Student: The target is a GNAT family N-acetyltransferase from Mycobacteriales: MAHTISHDEAGQRYVLTVEGQEAGFAAYTPVEGALDFDHTVVDNKFRGQGLSKPLIAGALDDVRKNNRKIRTSCSAVARFVEKNPEYQDLLAD

The starting antibody Fv is: VH: QVQLVQSGAEVKKPGASVKVSCKAFGYTFTDFAIHWVRQAPGQGLEWVGWILIKNGKTNYAQKFQGRVTMTRDTSISTAYMELSRLRSDDTAVYYCARFGIGRGLSFIWGQGTMVTVSS VL: DIQMTQSPSSVSASVGDRVTIACRASESVGISLNWYQQRPGKAPQLLIYAASYLESGVPSRFSGSGSGTDFTLTINSLQPEDFATYYCQQSSKDPYTFGGGTKLEIK

Modelled complex:
Amino acid sequence: MAHTISHDEAGQRYVLTVEGQEAGFAAYTPVEGALDFDHTVVDNKFRGQGLSKPLIAGALDDVRKNNRKIRTSCSAVARFVEKNPEYQDLLAD
Amino acid sequence: QVQLVQSGAEVKKPGASVKVSCKAFGYTFTDFAIHWVRQAPGQGLEWVGWILIKNGKTNYAQKFQGRVTMTRDTSISTAYMELSRLRSDDTAVYYCARFGIGRGLSFIWGQGTMVTVSS
Amino acid sequence: DIQMTQSPSSVSASVGDRVTIACRASESVGISLNWYQQRPGKAPQLLIYAASYLESGVPSRFSGSGSGTDFTLTINSLQPEDFATYYCQQSSKDPYTFGGGTKLEIK
Repeated sequence: MAHTISHDEAGQRYVLTVEGQEAGFAAYTPVEGALDFDHTVVDNKFRGQGLSKPLIAGALDDVRKNNRKIRTSCSAVARFVEKNPEYQDLLAD
Repeated sequence: QVQLVQSGAEVKKPGASVKVSCKAFGYTFTDFAIHWVRQAPGQGLEWVGWILIKNGKTNYAQKFQGRVTMTRDTSISTAYMELSRLRSDDTAVYYCARFGIGRGLSFIWGQGTMVTVSS
Repeated sequence: DIQMTQSPSSVSASVGDRVTIACRASESVGISLNWYQQRPGKAPQLLIYAASYLESGVPSRFSGSGSGTDFTLTINSLQPEDFATYYCQQSSKDPYTFGGGTKLEIK
């Protein structure tokens, strides 16, 4: 139940940890003016618990905090942004 | 095309220092970290550390703390690894690499720099 | 530091064989486990990331499985070009440690 989202900048990903165990990550590739989120992975052991939502939300909250923009090559992130309009202002042109 | 080009082979005496360079081509150098990995002859791969190019922040494997320094010069898109107080067991090929996960992923490795430490 | 233990350290096999290589982490790395192939004199090449995802261009005869501490690389129907050394690497926590390698030799 308890989870954290941390930024592994050297690995270019946001990491989801559940009760001390890595449960997934959202990876990105820097592009001019934006972070292109292009892979989202949740461990099979934790799938079906809705954990991609807090992972993506935590990642995008950090992007906003750092005044960055995004692209959504990953379909999971794209769908999340479609369903959560408050993050749509992060999209790069 | 994206590539990492390293400086040439070095031969050093025990107690000396070596500084290996890694020049990046074909991408925005400041957007990525550079990792350093070494491989002694006939041995496996050993991670040395990384440097975040945009701000110079580093993290070194505990084994190398106090002996390794990683730097960069963004004006020439070049990362450096300096290893001091060399010993014979520092003889290895030293690789620089840009690790990443994603579509069009570019785990890009330099060609390696052989450093030989002998008396 | 997370220690990565590979087994076996070497294996002899024939073209067409199925080979399984194991990697064990000293503590959980979740799914942040990569597999590399290295030919003599060359830099390593990524085969598998996140335990089970094939890198672009890697033949489907390669597969990876596992999570937490126990991981497996499987090569189905070995080809002549598969005779190389294989390394696992965890990328969960710094330092990103490697296994000791598994040398795959032609029988």

Tutor: All structures and binding outcomes here are computational estimates, not measurements.

Student: Numbering each chain sequentially, the first step is heavy Ser106Asn and Phe107Tyr with light Tyr49His. What happens?

Tutor: Of these, only Tyr49 has a steady partner, target His39. Computed binding goes up, so this becomes the reference. Light His49 keeps the packing and adds a hydrogen bond to His39, while heavy Ile101 now meets target Arg13. That bond may help, though no mutation is tested alone.

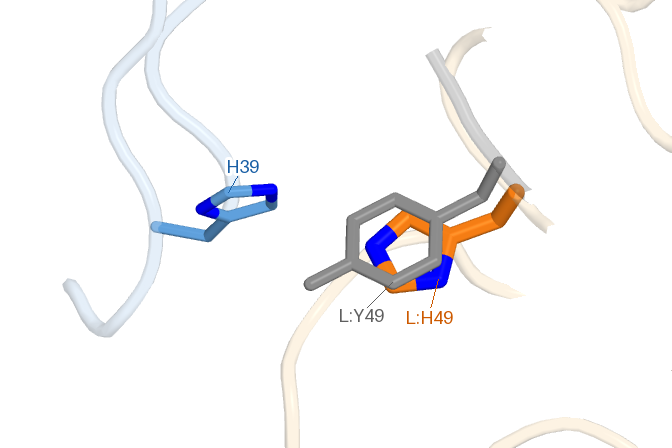
Light Tyr49His is shown beside target His39, with the old side chain gray, the new one orange and the target blue. Dashes in these pictures mark polar contacts in a single prediction; a bond that most other predictions lack is treated as absent in the text.

Student: What about heavy Gly100Asn with light Tyr53Phe?

Tutor: Gly100 grazes target Gly11 and Gln12; Tyr53 rests against target His39 and Val41. The pair is predicted to be harmless but no better, and the reference stays. Phe53 keeps both contacts and Asn100 hydrogen-bonds to Gln12, perhaps offset by heavy Lys54 losing its salt bridge to target Glu9.

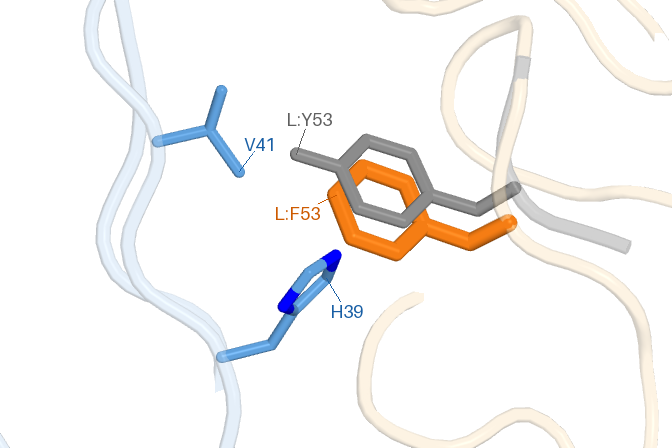
Light Tyr53Phe is shown with target His39 and Val41.

Student: And heavy Gly100His with light Tyr53Phe?

Tutor: From the same starting contacts, this gives a predicted gain, and both mutations carry forward. His100 packs against and hydrogen-bonds to target Gln12 and Thr29, and the heavy Asp31 backbone bonds to Gln12. Only position 100 differs from the previous step, so histidine outperforms asparagine, probably because its polar ring spans both partners.

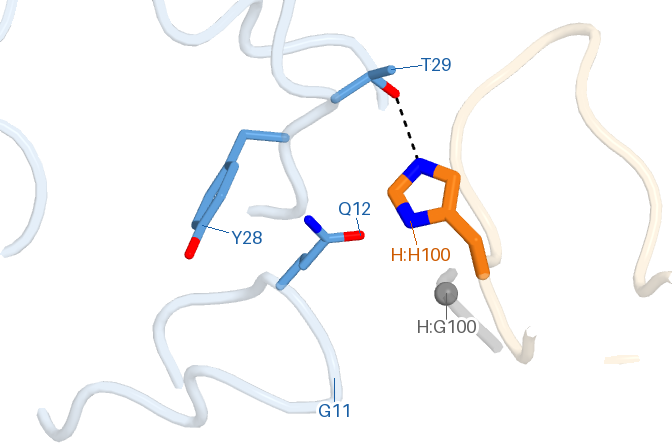
Heavy Gly100His is shown with target Gly11, Gln12, Tyr28 and Thr29.

Student: How do heavy Ala33Met and light Ser91Gln fare?

Tutor: Ala33 touches target Ala10, and the Ser91 backbone bonds to target Arg13. The predicted loss is large. Both contacts survive, but heavy Leu52 comes away from Ala10, suggesting that the added bulk crowds this patch.

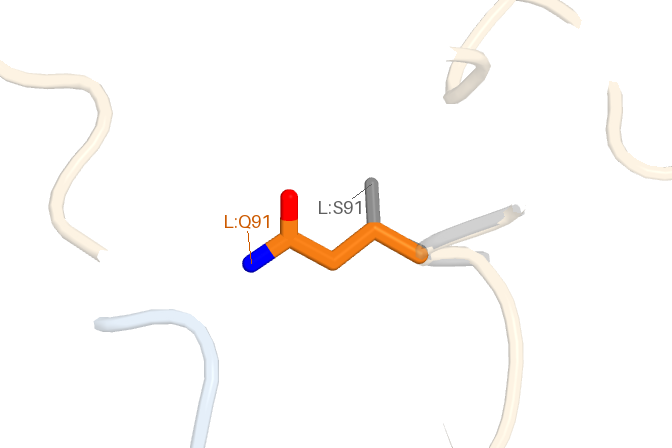
Light Ser91Gln is shown, with no target residue near enough to draw.

Student: Next, heavy His100Tyr and Arg103Asn?

Tutor: His100 holds target Gln12 and Thr29, while Arg103 only brushes target Asp38. Computed binding goes down sharply. Asn103 gains a backbone bond to Asp38, but Tyr100 bonds only to Thr29. The longer ring may be badly placed to bond with Gln12.

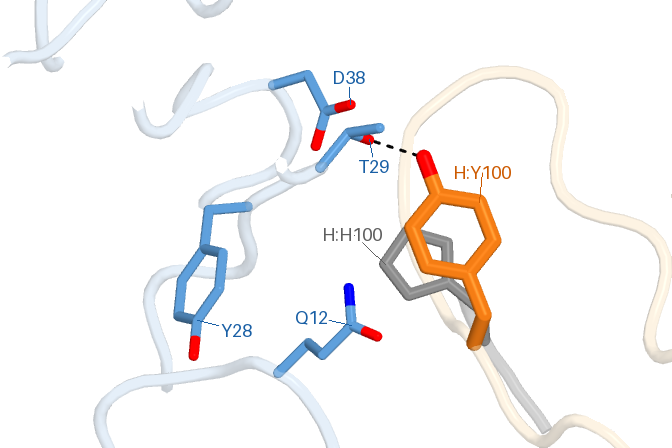
Heavy His100Tyr is shown with target Gln12, Tyr28, Thr29 and Asp38.

Student: What of heavy Gly102Leu and Arg103His with light Tyr96Phe?

Tutor: Gly102 skims target Thr29 and Asp38, Arg103 skims Asp38, and Tyr96 hydrogen-bonds to target Asp8. This is predicted to destabilize the complex greatly. His103 bonds to Asp38, but Phe96, lacking a hydroxyl, loses Asp8. Leu102 takes over target Phe25 and Ala27 from heavy Ile101, and light His49 loses its hydrogen bond, so the new contacts may displace better ones.

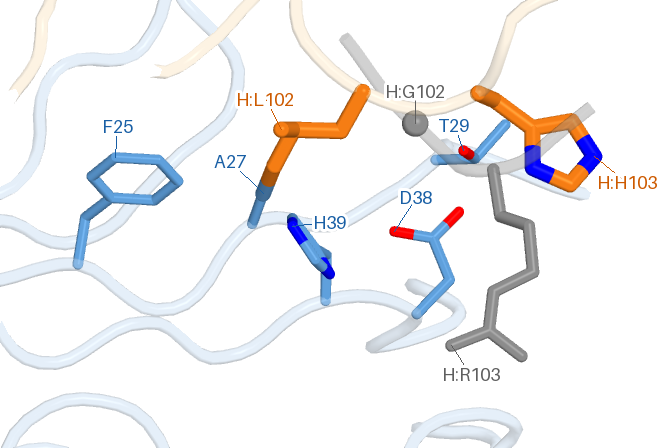
Heavy Gly102Leu and Arg103His are shown with target Phe25, Ala27, Thr29, Asp38 and His39.

Student: And heavy Lys54Arg and His100Arg with light Ser32Gln?

Tutor: Lys54 pairs with target Glu9 near target Arg68, His100 bonds to target Gln12 and Thr29, and Ser32 to target Arg13 and Glu22. The step is expected to reduce affinity severely. No reliable bound arrangement emerges, so contacts cannot explain why.

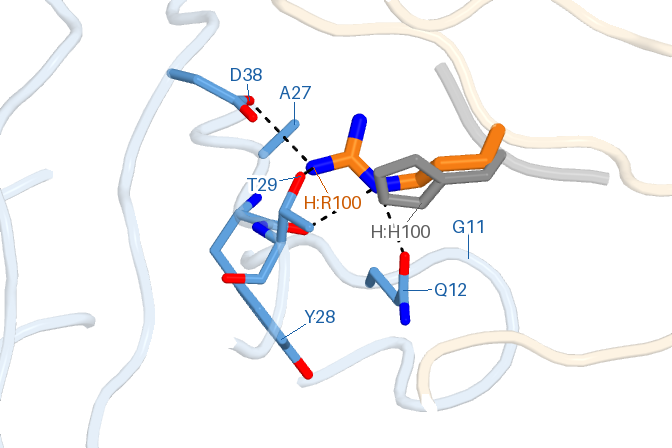
Heavy His100Arg is shown with target residues including Gln12, Thr29 and Asp38.

Student: What follows from heavy Ile101Tyr and light Ser92Gly?

Tutor: Ile101 lies against target Phe25, Ala27 and His39; Ser92 hydrogen-bonds to target Glu22. The result is a predicted loss. Tyr101 keeps Phe25 but shifts toward target Gly11 and Arg13, and Gly92 loses the Glu22 bond. Several new backbone bonds apparently fail to compensate.

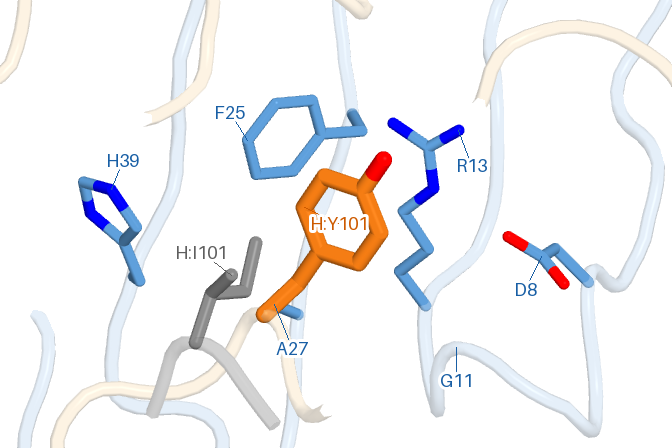
Heavy Ile101Tyr is shown with target residues including Gly11, Arg13, Phe25 and Ala27.

Student: How about heavy Phe32Ser with light Ser32Asp?

Tutor: The phenylalanine contacts target Gln12 and Pro30; the light serine bonds to target Arg13 and Glu22. Replacing both is predicted to be very harmful. The modelled complex is too uncertain for its contacts to offer a reason.

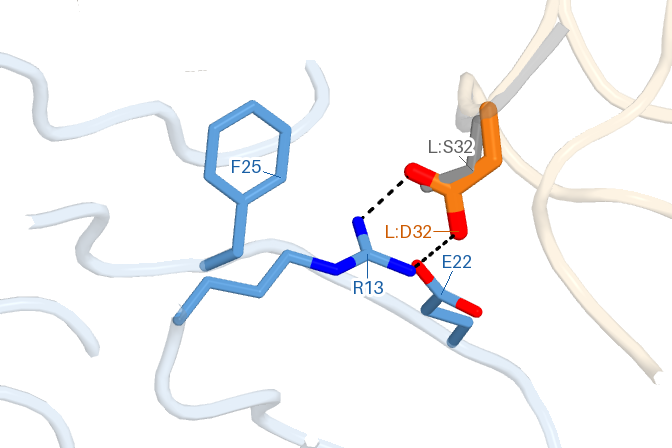
Light Ser32Asp is shown with target Arg13, Glu22 and Phe25.

Student: And light Ser32Asp with heavy His100Gly instead?

Tutor: Each old residue has two hydrogen-bond partners: target Arg13 and Glu22 for serine, target Gln12 and Thr29 for histidine. Computed binding goes down. Asp32 forms a salt bridge with Arg13 but sits near the negative Glu22, and Gly100 hardly reaches Gln12. Repulsion and lost bonds could both contribute.

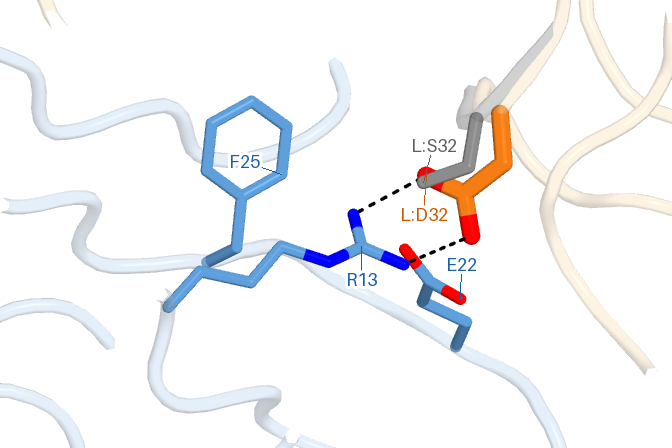
Light Ser32Asp appears beside target Arg13, Glu22 and Phe25.

Student: What do heavy Leu52Ser and Arg103His do?

Tutor: Leu52 covers target Glu9 and Ala10; Arg103 lightly touches target Asp38. A large predicted loss follows. His103 bonds to target Asp36 and Asp38, but Ser52 has no lasting contact, heavy Ala33 leaves Ala10, and heavy Ile101 leaves target Phe25 and Ala27. The polar gains seem a poor exchange for nonpolar packing.

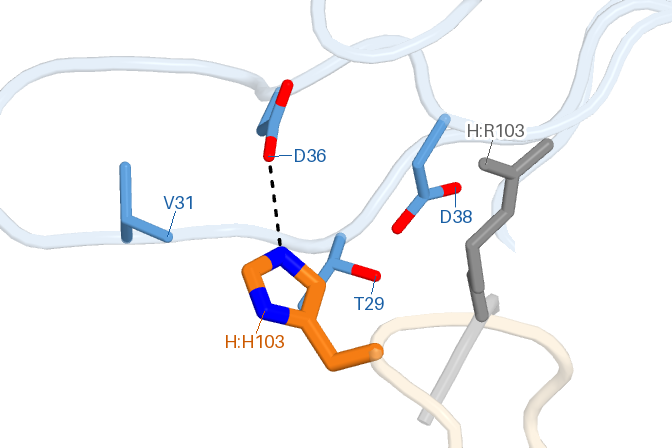
Heavy Arg103His is shown with target Thr29, Val31, Asp36 and Asp38.

Student: What about the reversions heavy His100Gly, light His49Tyr and light Phe53Tyr?

Tutor: His100 bonds to target Gln12 and Thr29, His49 bonds to target His39, and Phe53 contacts target His39 and Val41. Reverting is expected to reduce affinity. Tyr49 also bonds to His39 here, so that bond does not require histidine. The likelier costs are Gly100 losing both bonds and Tyr53 leaving His39.

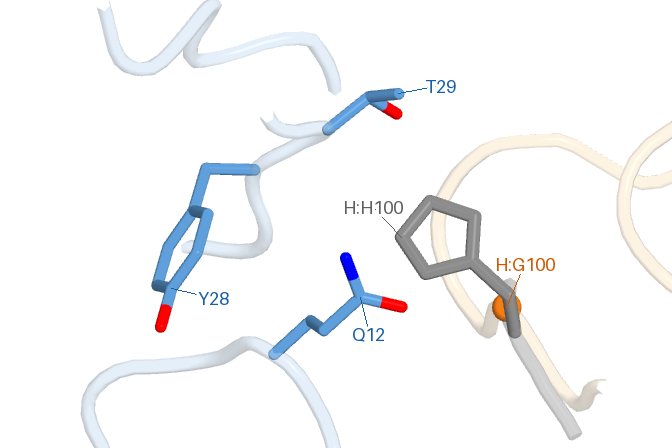
Heavy His100Gly is shown with target Gln12, Tyr28 and Thr29.

Student: Next, heavy Asp31Gln and Ala33Leu with light Ser28Glu?

Tutor: Asp31 contacts target Gln12 and Pro30, Ala33 meets target Ala10, and Ser28 grazes target Gln21. This is predicted to destabilize the complex. The heavy positions keep their partners and Glu28 settles against Gln21, but heavy Leu52 loses Ala10, as it does with Met33. Crowding is again plausible.

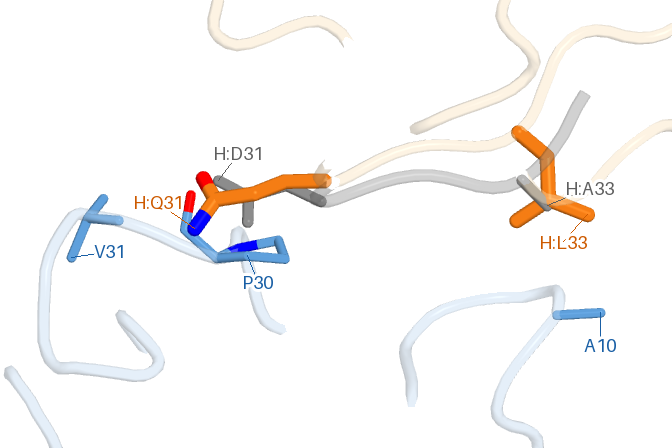
Heavy Asp31Gln and Ala33Leu are shown with target Ala10, Pro30 and Val31.

Student: And heavy Ala33Val with heavy Leu52Ile?

Tutor: Both old residues touch target Ala10, and Leu52 also touches target Glu9. The pair is expected to enhance affinity and becomes the reference. Val33 and Ile52 retain those contacts, and heavy Asn55 gains a hydrogen bond to Glu9. These compact, beta-branched side chains may share the space better, though neither earns the credit alone.

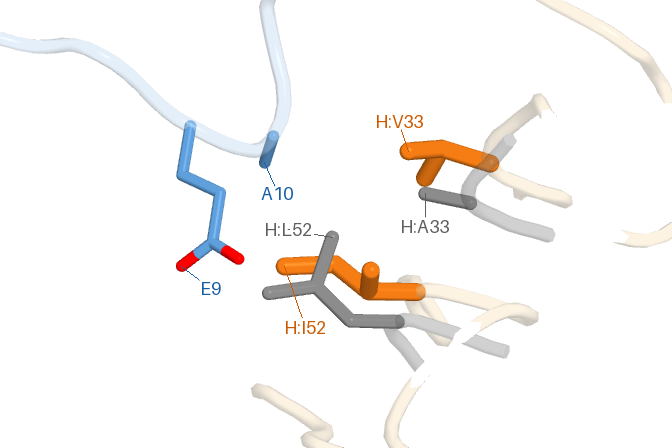
Heavy Leu52Ile and Ala33Val are shown with target Glu9 and Ala10.

Student: What happens with heavy His100Pro and light Phe53Ile?

Tutor: His100 still engages target Gln12 and Thr29, and Phe53 target His39 and Val41. Computed binding goes down steeply, so the reference stands. Pro100 has no steady partner and Ile53 keeps only His39. Proline cannot supply histidine's hydrogen bonds and may also distort the loop.

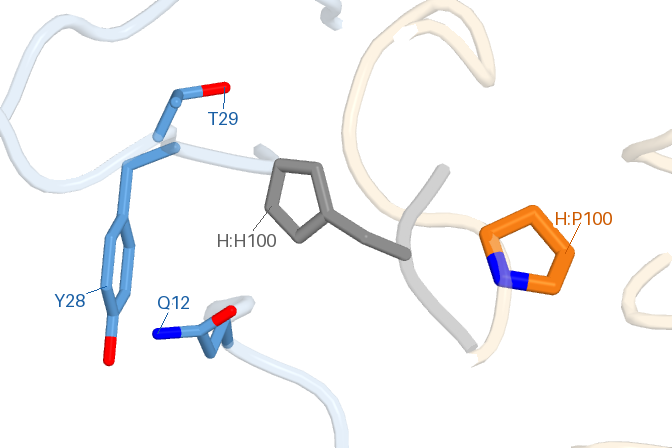
Heavy His100Pro is shown with target Gln12, Tyr28 and Thr29.

Student: Which design is best overall?

Tutor: The one carrying heavy Ala33Val, Leu52Ile, Gly100His, Ser106Asn and Phe107Tyr, plus light Tyr49His and Tyr53Phe. It shows a large predicted gain over the start, with a confidently modelled interface: VH: QVQLVQSGAEVKKPGASVKVSCKAFGYTFTDFVIHWVRQAPGQGLEWVGWIIIKNGKTNYAQKFQGRVTMTRDTSISTAYMELSRLRSDDTAVYYCARFHIGRGLNYIWGQGTMVTVSS VL: DIQMTQSPSSVSASVGDRVTIACRASESVGISLNWYQQRPGKAPQLLIHAASFLESGVPSRFSGSGSGTDFTLTINSLQPEDFATYYCQQSSKDPYTFGGGTKLEIK

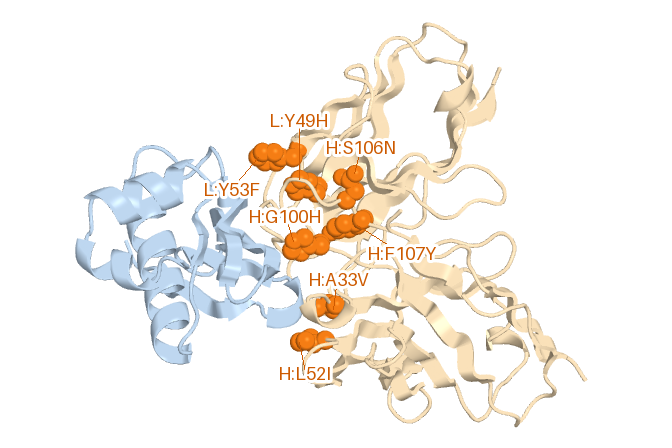
The final complex is shown with the target pale blue, the binder pale orange and side chains that differ from the start as orange spheres.

Student: So what does this target want from a binder?

Tutor: The predictions favor histidine at heavy 100, bonding to target Gln12 and Thr29. They favor compact nonpolar side chains at heavy 33 and 52 around target Ala10, heavy Ile101 against target Phe25 and Ala27, and rings at light 49 and 53 over target His39 and Val41. Small, neutral hydrogen-bonding side chains appear to suit light 32 and 92, beside the oppositely charged target Arg13 and Glu22.

Because the mutations come in groups, the warnings are tentative: avoid long side chains at heavy 33, charge or bulk at light 32, replacing heavy His100, and trading established nonpolar packing for extra hydrogen bonds near target Asp38.